# Side-chain changes in an antibody Fv against a response regulatory domain-containing protein

The site on this target, a response regulatory domain-containing protein, poses a problem of mixed chemistry. Aromatic and aliphatic side chains lie among acidic, basic and neutral polar groups on a largely helical surface. A binder has to cover nonpolar atoms while compensating any polar group that it cuts off from water, and it has to do both in the space available.

Target sequence: MTQKHSKLRVLVAGPPHVQAEFQRQVADLHAAFLFVCRTSDLSQLVRNQELVHVVVLPAALQKVGWWGLWNEICLLNPRPALLVYTHTASFQLWSSVLESGGYDVIVEPFTDEELQGAVLRAARSLEDESQDEFRDFLDE

Starting Fv, heavy-chain (VH) and light-chain (VL) variable domains: VH: EVQLVESGGGLVQPGGSLRLSCAASGYTFSDSSYHWVRQAPGKGLEWIGGIYPKNGKTIFSPKFKGRFTISADTSKNTAYLQMNSLRAEDTAVYYCARLAVKSAFGYWGQGTLVTVSS VL: DIQMTQSPSSLSASVGDRVTITCRASSSDVDIRVHWYQQKPGKAPKLLIYSASNLQSGVPSRFSGSRSGTDFTLTISSLQPEDFATYYCQQTLNTVTFGQGTKVEIK

Co-folded model of the target and the binder:
């Protein structure tokens, strides 16, 4: 069985309503979702070396700040693109995410088309890391 | 080292438009954000907004949201400030600054003067 | 928006004097970041202190910063002739806001 095209794999951390909104908005991408509500589930994914192209983190999960979660996720190879979501945008959050190599910050409540666009743009940022299978997916 | 050079300032009539440029060198352009700060003659510093060129996202001071447009061209390592419907109150030196650690503005250009006068 | 109220608006001091400039933030958020800049006439601002108390590389050790509650302080321990300038504080928590500036004149 030959597989020359990789599905986009999106990890979403957060409560069920956030997970549902990502499923609803990103459905047309035919992405494979990995959903977690707990930091221990995230750690397990990292230990298993799960393939993740885009990771979506809340500003905090179970009182662990996004940057601590991100430091752990950076142990994945290749490193995924990072999106952080929050209820209130701030310059400090925005600048801190970008300084850490993250891609963007998204503010709740999400608009109807915002999440698909954010995921696509984040995934496309990986093109400079020479992932030919992934690039073929994005060009379609 | 890191260098930022603003250009495009000059004399313009009220109601006119100008596009300012901030050319960056010395670091990878898309690894940081670039910000516009203005200073009217004899006045203090006023942040307008900024852009992160990697994703094109902008952020603005509430005062300037909707008034000006910020963009970037990564192929030219250049950020832009588009100003339309200029008024006399927009007369200022316009600086470009690059973010450094802990959100400080670590690198500044020398500024470009915009004068709005008939 | 967080407002930064800077004082004094100007001061005169002699070479060798200790100079203190204060900014008060309108927010007590512990995560607020405040930075200090020096601007000489006709020049761009220059970063001196970031995150309240960290000295920027290449800045003389006579400059220091501190925080007490909502008050942020820039201190010049022994004023030099080249320290004639206007000094600005800046907060970068929710948006970016500068203080009004303090002009330091050297006699």
């Amino acid at each position: 069985m030959t597989q020359k095209h990789s599905k986009l794999r999106v990890l979403v951390a957060g409560p069920p309503h956030v997970q549902a909104e990502f499923q609803r908005q990103v459905a047309d991408l035919h992405a494979a979702f990995l959903f977690v509500c707990r930091t221990s589930d995230l750690s397990q994914l990292v230990r298993n070396q799960e393939l993740v192209h885009v990771v979506v983190l809340p500003a905090a999960l179970q009182k662990v700040g996004w940057w601590g979660l991100w430091n752990e996720i950076c142990l994945l190879n290749p490193r995924p693109a990072l999106l952080v979501y929050t209820h209130t945008a701030s310059f400090q959050l925005w600048s801190s995410v970008l300084e850490s190599g993250g891609y963007d910050v998204i503010v709740e409540p999400f608009t109807d088309e915002e999440l698909q666009g954010a995921v696509l743009r984040a995934a496309r940022s990986l093109e400079d890391e020479s992932q030919d299978e992934f690039r073929d997916f994005l060009d379609e | 080292e890191v260098q930022l050079v603003e250009s495009g300032g000059g004399l313009v009539q009220p109601g006119g438009s100008l596009r300012l440029s901030c050319a960056a060198s010395g670091y990878t352009f898309s690894d940081s954000s670039y910000h516009w700060v203005r200073q009217a003659p004899g006045k203090g510093l006023e942040w307008i907004g900024g852009i992160y060129p990697k994703n094109g996202k902008t952020i603005f001071s509430p005062k300037f949201k909707g008034r000006f447009t910020i963009s970037a061209d990564t192929s030219k390592n250049t950020a832009y400030l588009q100003m339309n419907s200029l008024r006399a109150e927009d007369t200022a030196v316009y600086y470009c600054a690059r973010l450094a650690v802990k959100s400080a503005f670590g690198y500044w250009g020398q500024g470009t003067l915009v004068t709005v006068s008939s | 928006d967080i407002q930064m109220t800077q004082s004094p608006s100007s001061l005169s001091a002699s070479v060798g004097d200790r100079v203190t400039i204060t900014c008060r933030a309108s927010s007590s958020d512990v995560d607020i970041r405040v930075h200090w800049y020096q601007q000489k006439p006709g020049k761009a601002p220059k970063l001196l202190i970031y995150s309240a108390s960290n000295l920027q590389s290449g800045v003389p050790s006579r400059f220091s910063g501190s925080r007490s509650g909502t008050d942020f302080t820039l201190t010049i321990s022994s004023l030099q002739p080249e320290d004639f300038a206007t000094y600005y504080c800046q907060q970068t928590l929710n948006t970016v806001t500068f203080g009004q500036g303090t002009k330091v004149e050297i006699k």

All structures and binding outcomes described here are computed, not measured. Residues are numbered sequentially along each chain rather than by an antibody convention. Each trial makes one change to the template, meaning the best design so far, and is compared with it. The first template is the starting Fv, which cannot be placed on the target with confidence.

## 1. Heavy-chain A100R

With A100R in heavy-chain CDR-H3, predicted binding is essentially unchanged. A long, cationic side chain replaces a methyl group, but neither version has a reliable binding orientation, so no contact can be assigned to either residue. The template keeps alanine.

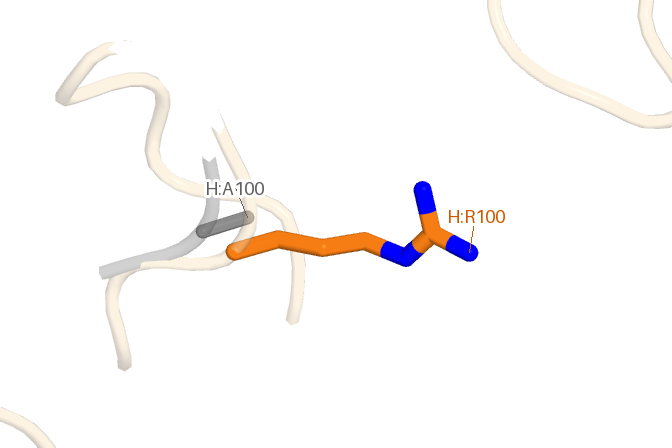
Heavy-chain A100R, with the old binder laid onto the new pose, the old side chain gray and the new one orange; target residues, blue in close-ups, are too distant to be drawn here. Throughout, dashed lines are the polar contacts of just the one model drawn; the text counts only contacts that most of the models share.

## 2. Light-chain R33T

The change R33T in light-chain CDR-L1 is predicted to be advantageous. The Fv now adopts a defined position, in which threonine forms a hydrogen bond with target Q92. A short, neutral hydroxyl side chain plausibly fits beside this glutamine more easily than a long, charged one, although the earlier model is too uncertain to show what arginine does. The change enters the template.

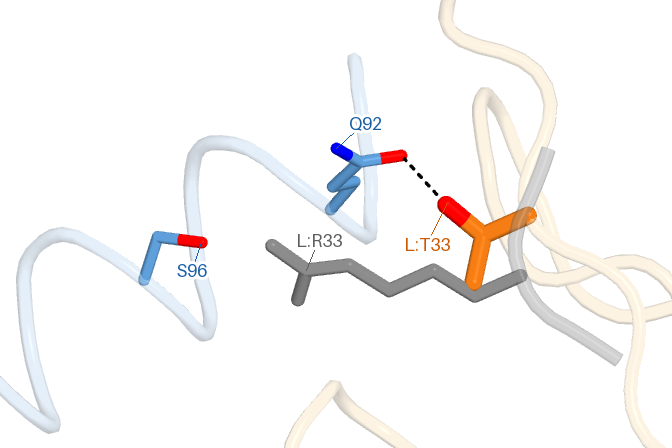
Light-chain R33T with target Q92 and S96.

## 3. Heavy-chain S33T

When S33T is made in heavy-chain CDR-H1, predicted affinity rises. Serine has no consistent contact with the target, whereas threonine rests against target W94, probably because its extra methyl group offers the indole a nonpolar surface. Nearby, heavy-chain Y52 gives up its contact with that tryptophan, and heavy-chain K57 gains a hydrogen bond to the backbone of target V105. Threonine is carried forward.

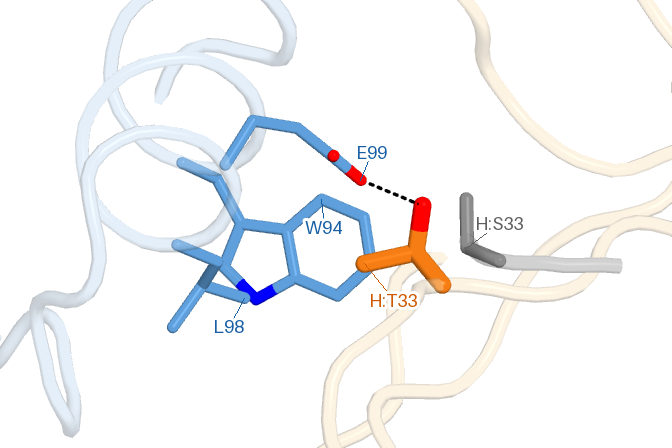
Heavy-chain S33T with target W94, L98 and E99.

## 4. Heavy-chain Y52D

Y52D in heavy-chain CDR-H2 is expected to hurt. Tyrosine lies against target L98, while aspartate touches both target W94 and L98, and the backbone of heavy-chain K102 gains a hydrogen bond to target E99. These additions may be outweighed by the cost of stripping water from a carboxylate beside hydrophobic side chains, and by the loss of the ring. The change is dropped.

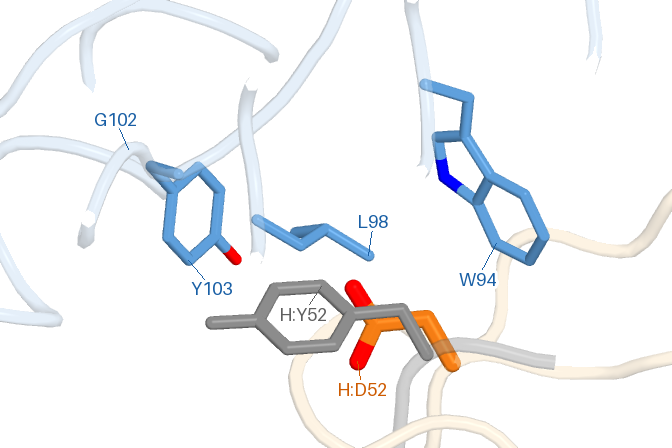
Heavy-chain Y52D with target W94, L98, G102 and Y103.

## 5. Heavy-chain L99I

The Fv carrying L99I in heavy-chain CDR-H3 is predicted to bind better. Both isomers contact target F91 and E99. Heavy-chain K57, meanwhile, loses its hydrogen bond to the backbone of target V105 and comes near the like charge of target R121, neither of which looks favorable. Branching closer to the backbone may suit the loop, but the contacts do not explain the gain. Isoleucine joins the template.

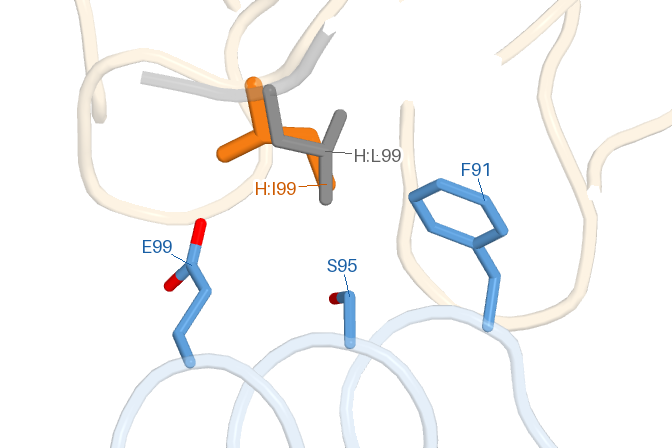
Heavy-chain L99I with target F91, S95 and E99.

## 6. Light-chain T33Y

With T33Y in light-chain CDR-L1, predicted affinity falls. Tyrosine preserves the hydrogen bond to target Q92 and also leans against that residue, so no lost contact accounts for the result. Since threonine outperforms both arginine and tyrosine, the position seems to prefer a compact side chain. Threonine stays.

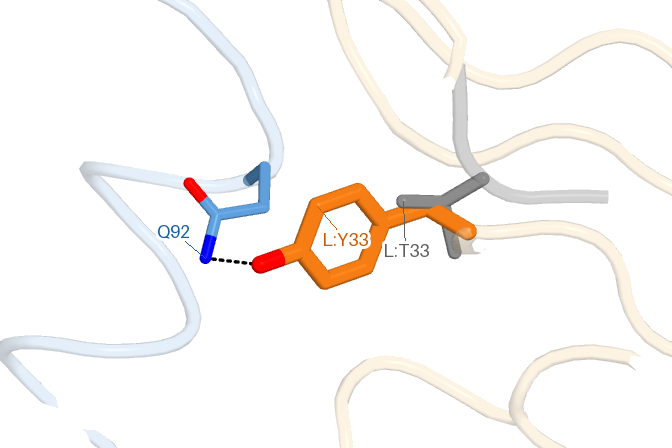
Light-chain T33Y beside target Q92.

## 7. Heavy-chain N55S

N55S in heavy-chain CDR-H2 is predicted to be severely damaging. In the template, asparagine sits against target Y103 and forms hydrogen bonds with its backbone and with target D104. With serine, the Fv can no longer be positioned reliably. The shorter side chain presumably cannot span the partners that the amide joins, which suggests that this network helps to anchor the complex. Asparagine is retained.

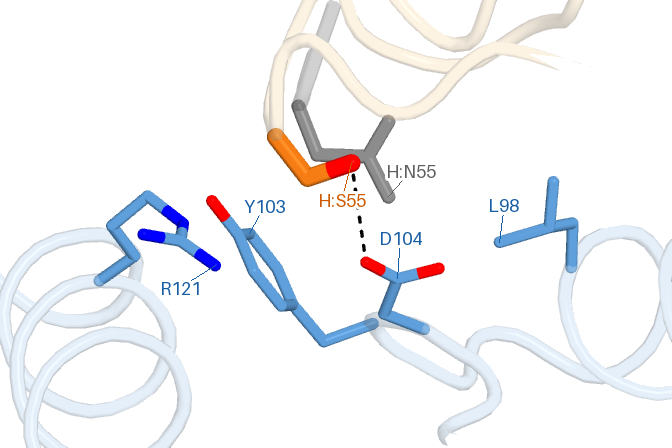
Heavy-chain N55S with target L98, Y103, D104 and R121.

## 8. Heavy-chain T33M

After T33M in heavy-chain CDR-H1, predicted binding is greatly reduced. Methionine keeps threonine's contacts with target W94 and L98 and also reaches target S95, but its surroundings rearrange. Heavy-chain H35 loses target W94, and heavy-chain F105 loses target F91.

Several other shifts look helpful: heavy-chain K57 leaves target R121 to touch target W94 and bond to the backbone of target V105, and the heavy-chain K102 backbone bonds to target E99. A reasonable inference is that the longer side chain disturbs the fit around the target's aromatic rings, at a cost these gains cannot repay. The template keeps threonine.

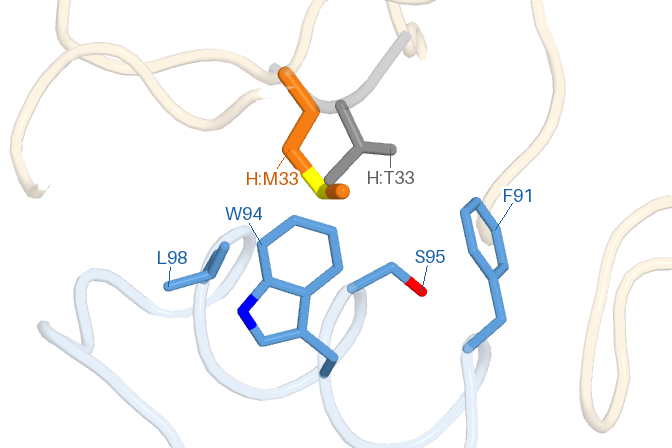
Heavy-chain T33M with target F91, W94, S95 and L98.

## 9. Heavy-chain N55R

The variant with N55R in heavy-chain CDR-H2 is predicted to bind worse. Arginine still lies against target Y103 and bonds to its backbone, but the hydrogen bond to target D104 disappears despite the complementary charge. Heavy-chain K57 gains packing against that aspartate, while heavy-chain T33 loses target L98 and heavy-chain K54 loses target Y103. Taken with the serine result, this suggests a need for the particular reach and geometry of asparagine, which remains in place.

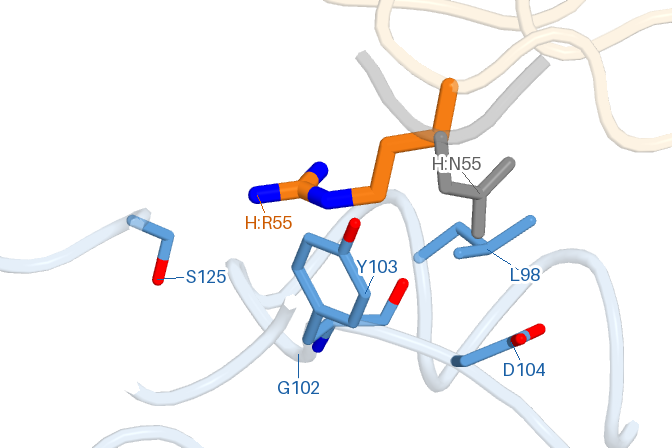
Heavy-chain N55R with target L98, G102, Y103, D104 and S125.

## 10. Light-chain T92L

T92L in light-chain CDR-L3 is expected to hurt binding. Leucine contacts target F91, as threonine does, and adds a hydrogen bond between its own backbone and that of target Q92. Heavy-chain S103 also gains a hydrogen bond to target S95. However, heavy-chain S103 and F105 both lose target F91, and light-chain T33 loses its bond to target Q92. The bulkier residue may crowd out other partners of the target phenylalanine. It is not adopted.

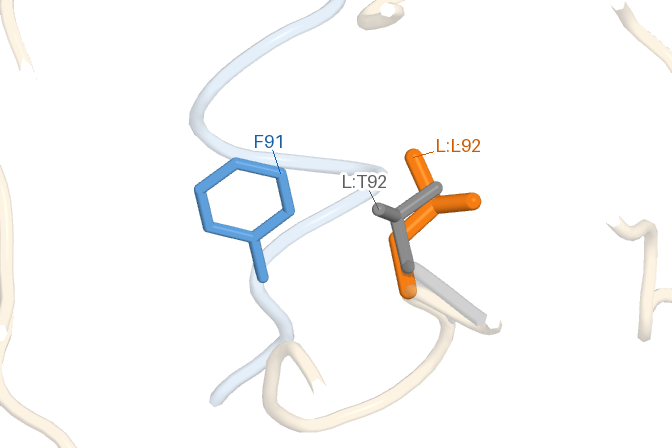
Light-chain T92L beside target F91.

## 11. Heavy-chain D31W

The change D31W in heavy-chain CDR-H1 is predicted to be tolerated, with no clear benefit. Aspartate only grazes target L98, whereas tryptophan rests on target G101, and heavy-chain K54 picks up a contact with target S125. That such different side chains perform alike suggests a peripheral position, where a large ring gains little. The template is unaltered.

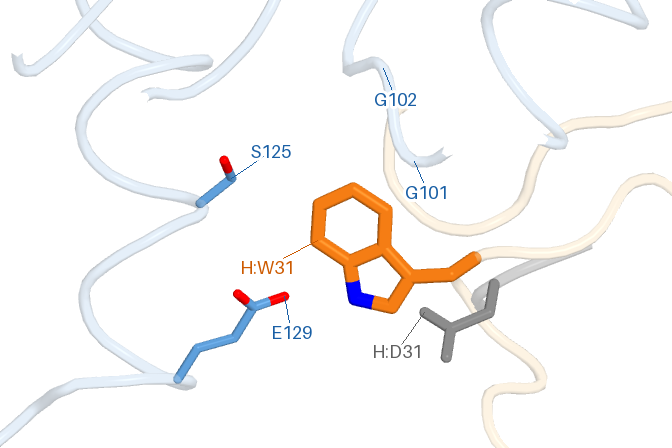
Heavy-chain D31W with target G101, G102, S125 and E129.

## 12. Heavy-chain K57R

With K57R in heavy-chain CDR-H2, predicted affinity holds about level. Lysine forms a salt bridge with target D104 while lying near the positive charge of target R121. Arginine keeps the bridge, avoids that close approach and touches target W94. The shared salt bridge may be what matters most, since the apparent advantages bring no clear gain. Lysine is kept.

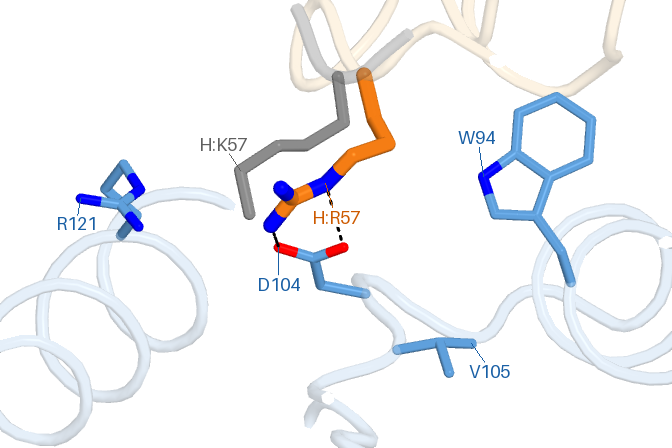
Heavy-chain K57R with target W94, D104, V105 and R121.

## 13. Heavy-chain V101L

When V101L is made in heavy-chain CDR-H3, predicted binding is reduced. Valine has no persistent target contact, and leucine merely brushes target E99. Elsewhere, heavy-chain T33 loses target L98, while heavy-chain K57 moves away from target R121 and bonds to the backbone of target V105. An indirect loosening of hydrophobic packing is possible, but these mixed shifts give no clear explanation. Valine stays in the template.

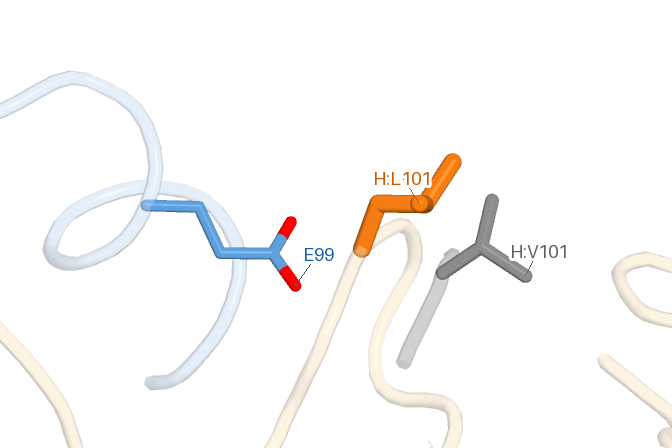
Heavy-chain V101L beside target E99.

## 14. Heavy-chain Y52F

Y52F in heavy-chain CDR-H2 is expected to help. Phenylalanine maintains tyrosine's contact with target L98 and also meets target Y103. Removing the hydroxyl probably lets the ring settle against these side chains without burying a polar group. This reading also fits the aspartate result, since predicted binding improves from a charged residue to a polar aromatic to a nonpolar one. Phenylalanine is carried forward.

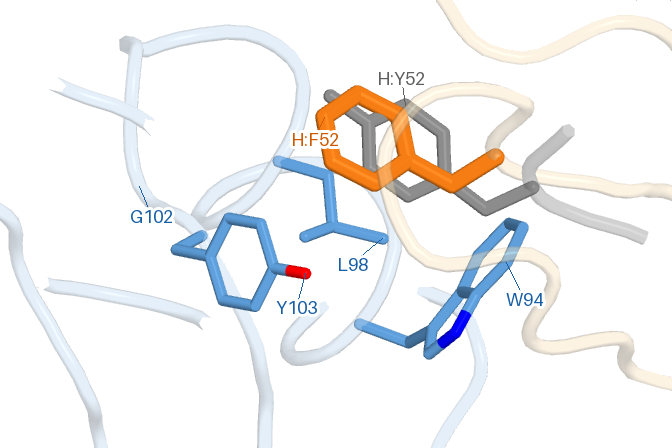
Heavy-chain Y52F with target W94, L98, G102 and Y103.

## 15. Heavy-chain I51T

After I51T in heavy-chain CDR-H2, predicted binding is about the same. Isoleucine and threonine each make only glancing contact with target W94, so the difference in size and polarity seems to matter little to the interface. The template retains isoleucine.

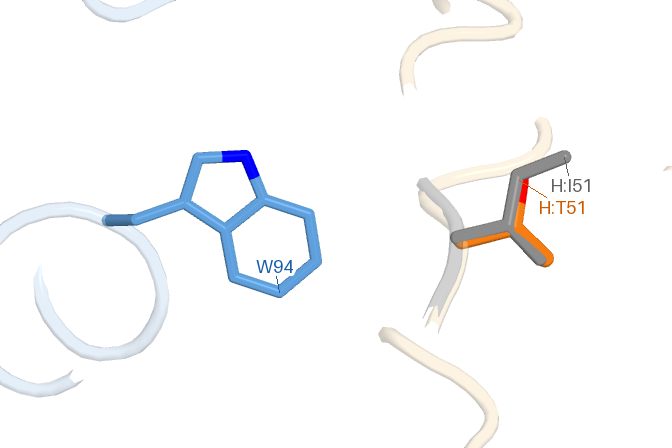
Heavy-chain I51T beside target W94.

## 16. Heavy-chain T33S

With T33S, which restores the starting residue in heavy-chain CDR-H1, predicted affinity falls sharply. In the present template, threonine fits against target W94 and L98 and forms hydrogen bonds to target E99 through both its backbone and its side chain. Serine holds none of these contacts steadily. Heavy-chain F52 gains target W94 and heavy-chain I99 regains target F91, without making up the loss. Because serine also has a hydroxyl, threonine's methyl group probably both supplies packing and orients the polar groups. Threonine is retained.

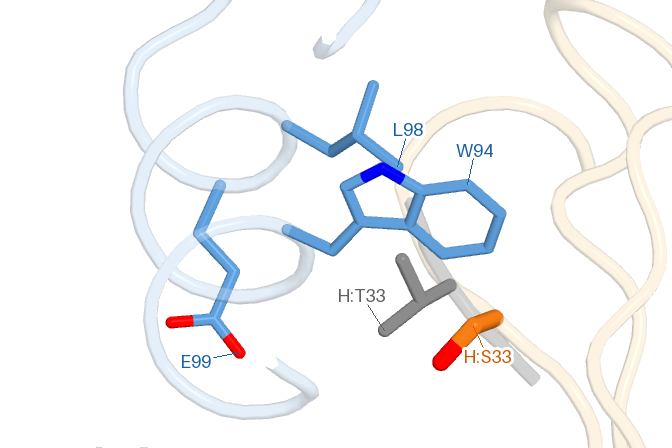
Heavy-chain T33S with target W94, L98 and E99.

## 17. Heavy-chain K54M

K54M in heavy-chain CDR-H2 is predicted to be damaging. Lysine lies along target Y103 and forms a salt bridge with target E129. Methionine, similar in shape but uncharged, keeps only the contact with the tyrosine, which points to the lost charge pair as the likely cause. Lysine remains.

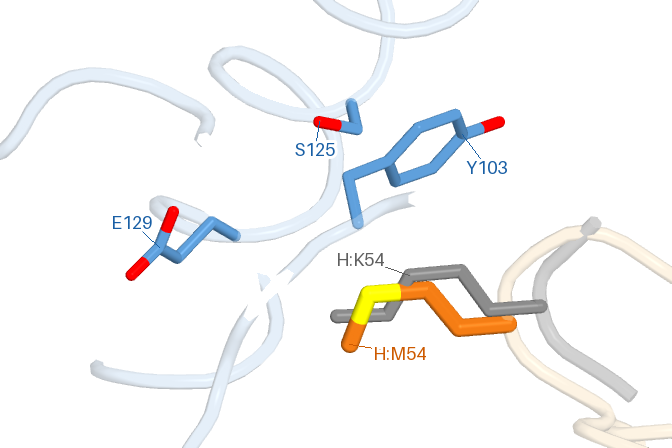
Heavy-chain K54M with target Y103, S125 and E129.

## The resulting design

The best design overall is the template established in trial 14. It combines light-chain R33T with heavy-chain S33T, Y52F and L99I, has a confidently modelled interface, and is predicted to bind far better than the starting Fv.

Final sequence: VH: EVQLVESGGGLVQPGGSLRLSCAASGYTFSDSTYHWVRQAPGKGLEWIGGIFPKNGKTIFSPKFKGRFTISADTSKNTAYLQMNSLRAEDTAVYYCARIAVKSAFGYWGQGTLVTVSS VL: DIQMTQSPSSLSASVGDRVTITCRASSSDVDITVHWYQQKPGKAPKLLIYSASNLQSGVPSRFSGSRSGTDFTLTISSLQPEDFATYYCQQTLNTVTFGQGTKVEIK

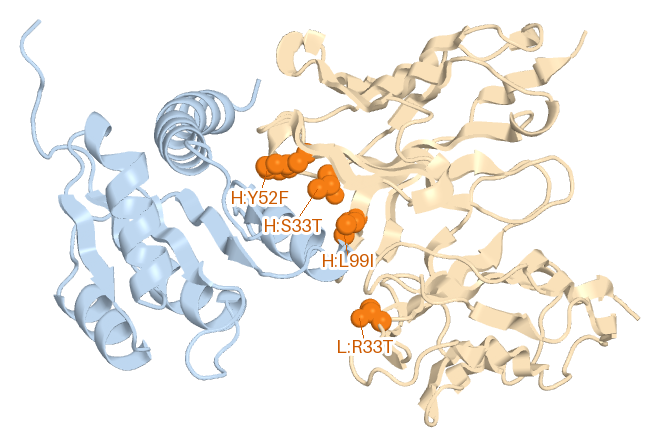
The whole final complex, with the target pale blue, the binder pale orange and the side chains that differ from the start as orange spheres.

## What the predictions favor

The predictions favor a close fit around target F91, W94 and L98. Target F91 is enclosed by heavy-chain H35, W47, I59 and F105 together with light-chain T92 and V96. Target W94 meets heavy-chain T33, H35 and I59. At heavy-chain position 33, threonine is strongly preferred to both serine and methionine, apparently because it fits target W94 and L98 while bonding to target E99. Heavy-chain position 52 does best with a nonpolar ring against target L98 and Y103, and heavy-chain position 99 prefers isoleucine to leucine for reasons that remain unclear.

Around this core, the favored polar groups are matched to their partners in length and charge. Light-chain T33 offers a small hydroxyl side chain to target Q92, while the backbone of light-chain L93 and N94 pairs with the target backbone at F91 and Q92. Heavy-chain N55 links target Y103 and D104. Positive charges suit heavy-chain position 54, opposite target E129, and heavy-chain position 57, where lysine and arginine serve about equally against target D104. Heavy-chain positions 31 and 51 tolerate the changes tried without rewarding them.

The predictions disfavor a carboxylate against the hydrophobic patch, a shorter or longer replacement for heavy-chain N55, and removal of the charge at heavy-chain K54. They also disfavor extra bulk at heavy-chain T33 and V101 and at light-chain T33 and T92. On this surface, a larger side chain that adds a contact of its own often costs its neighbors theirs, and is expected to weaken binding.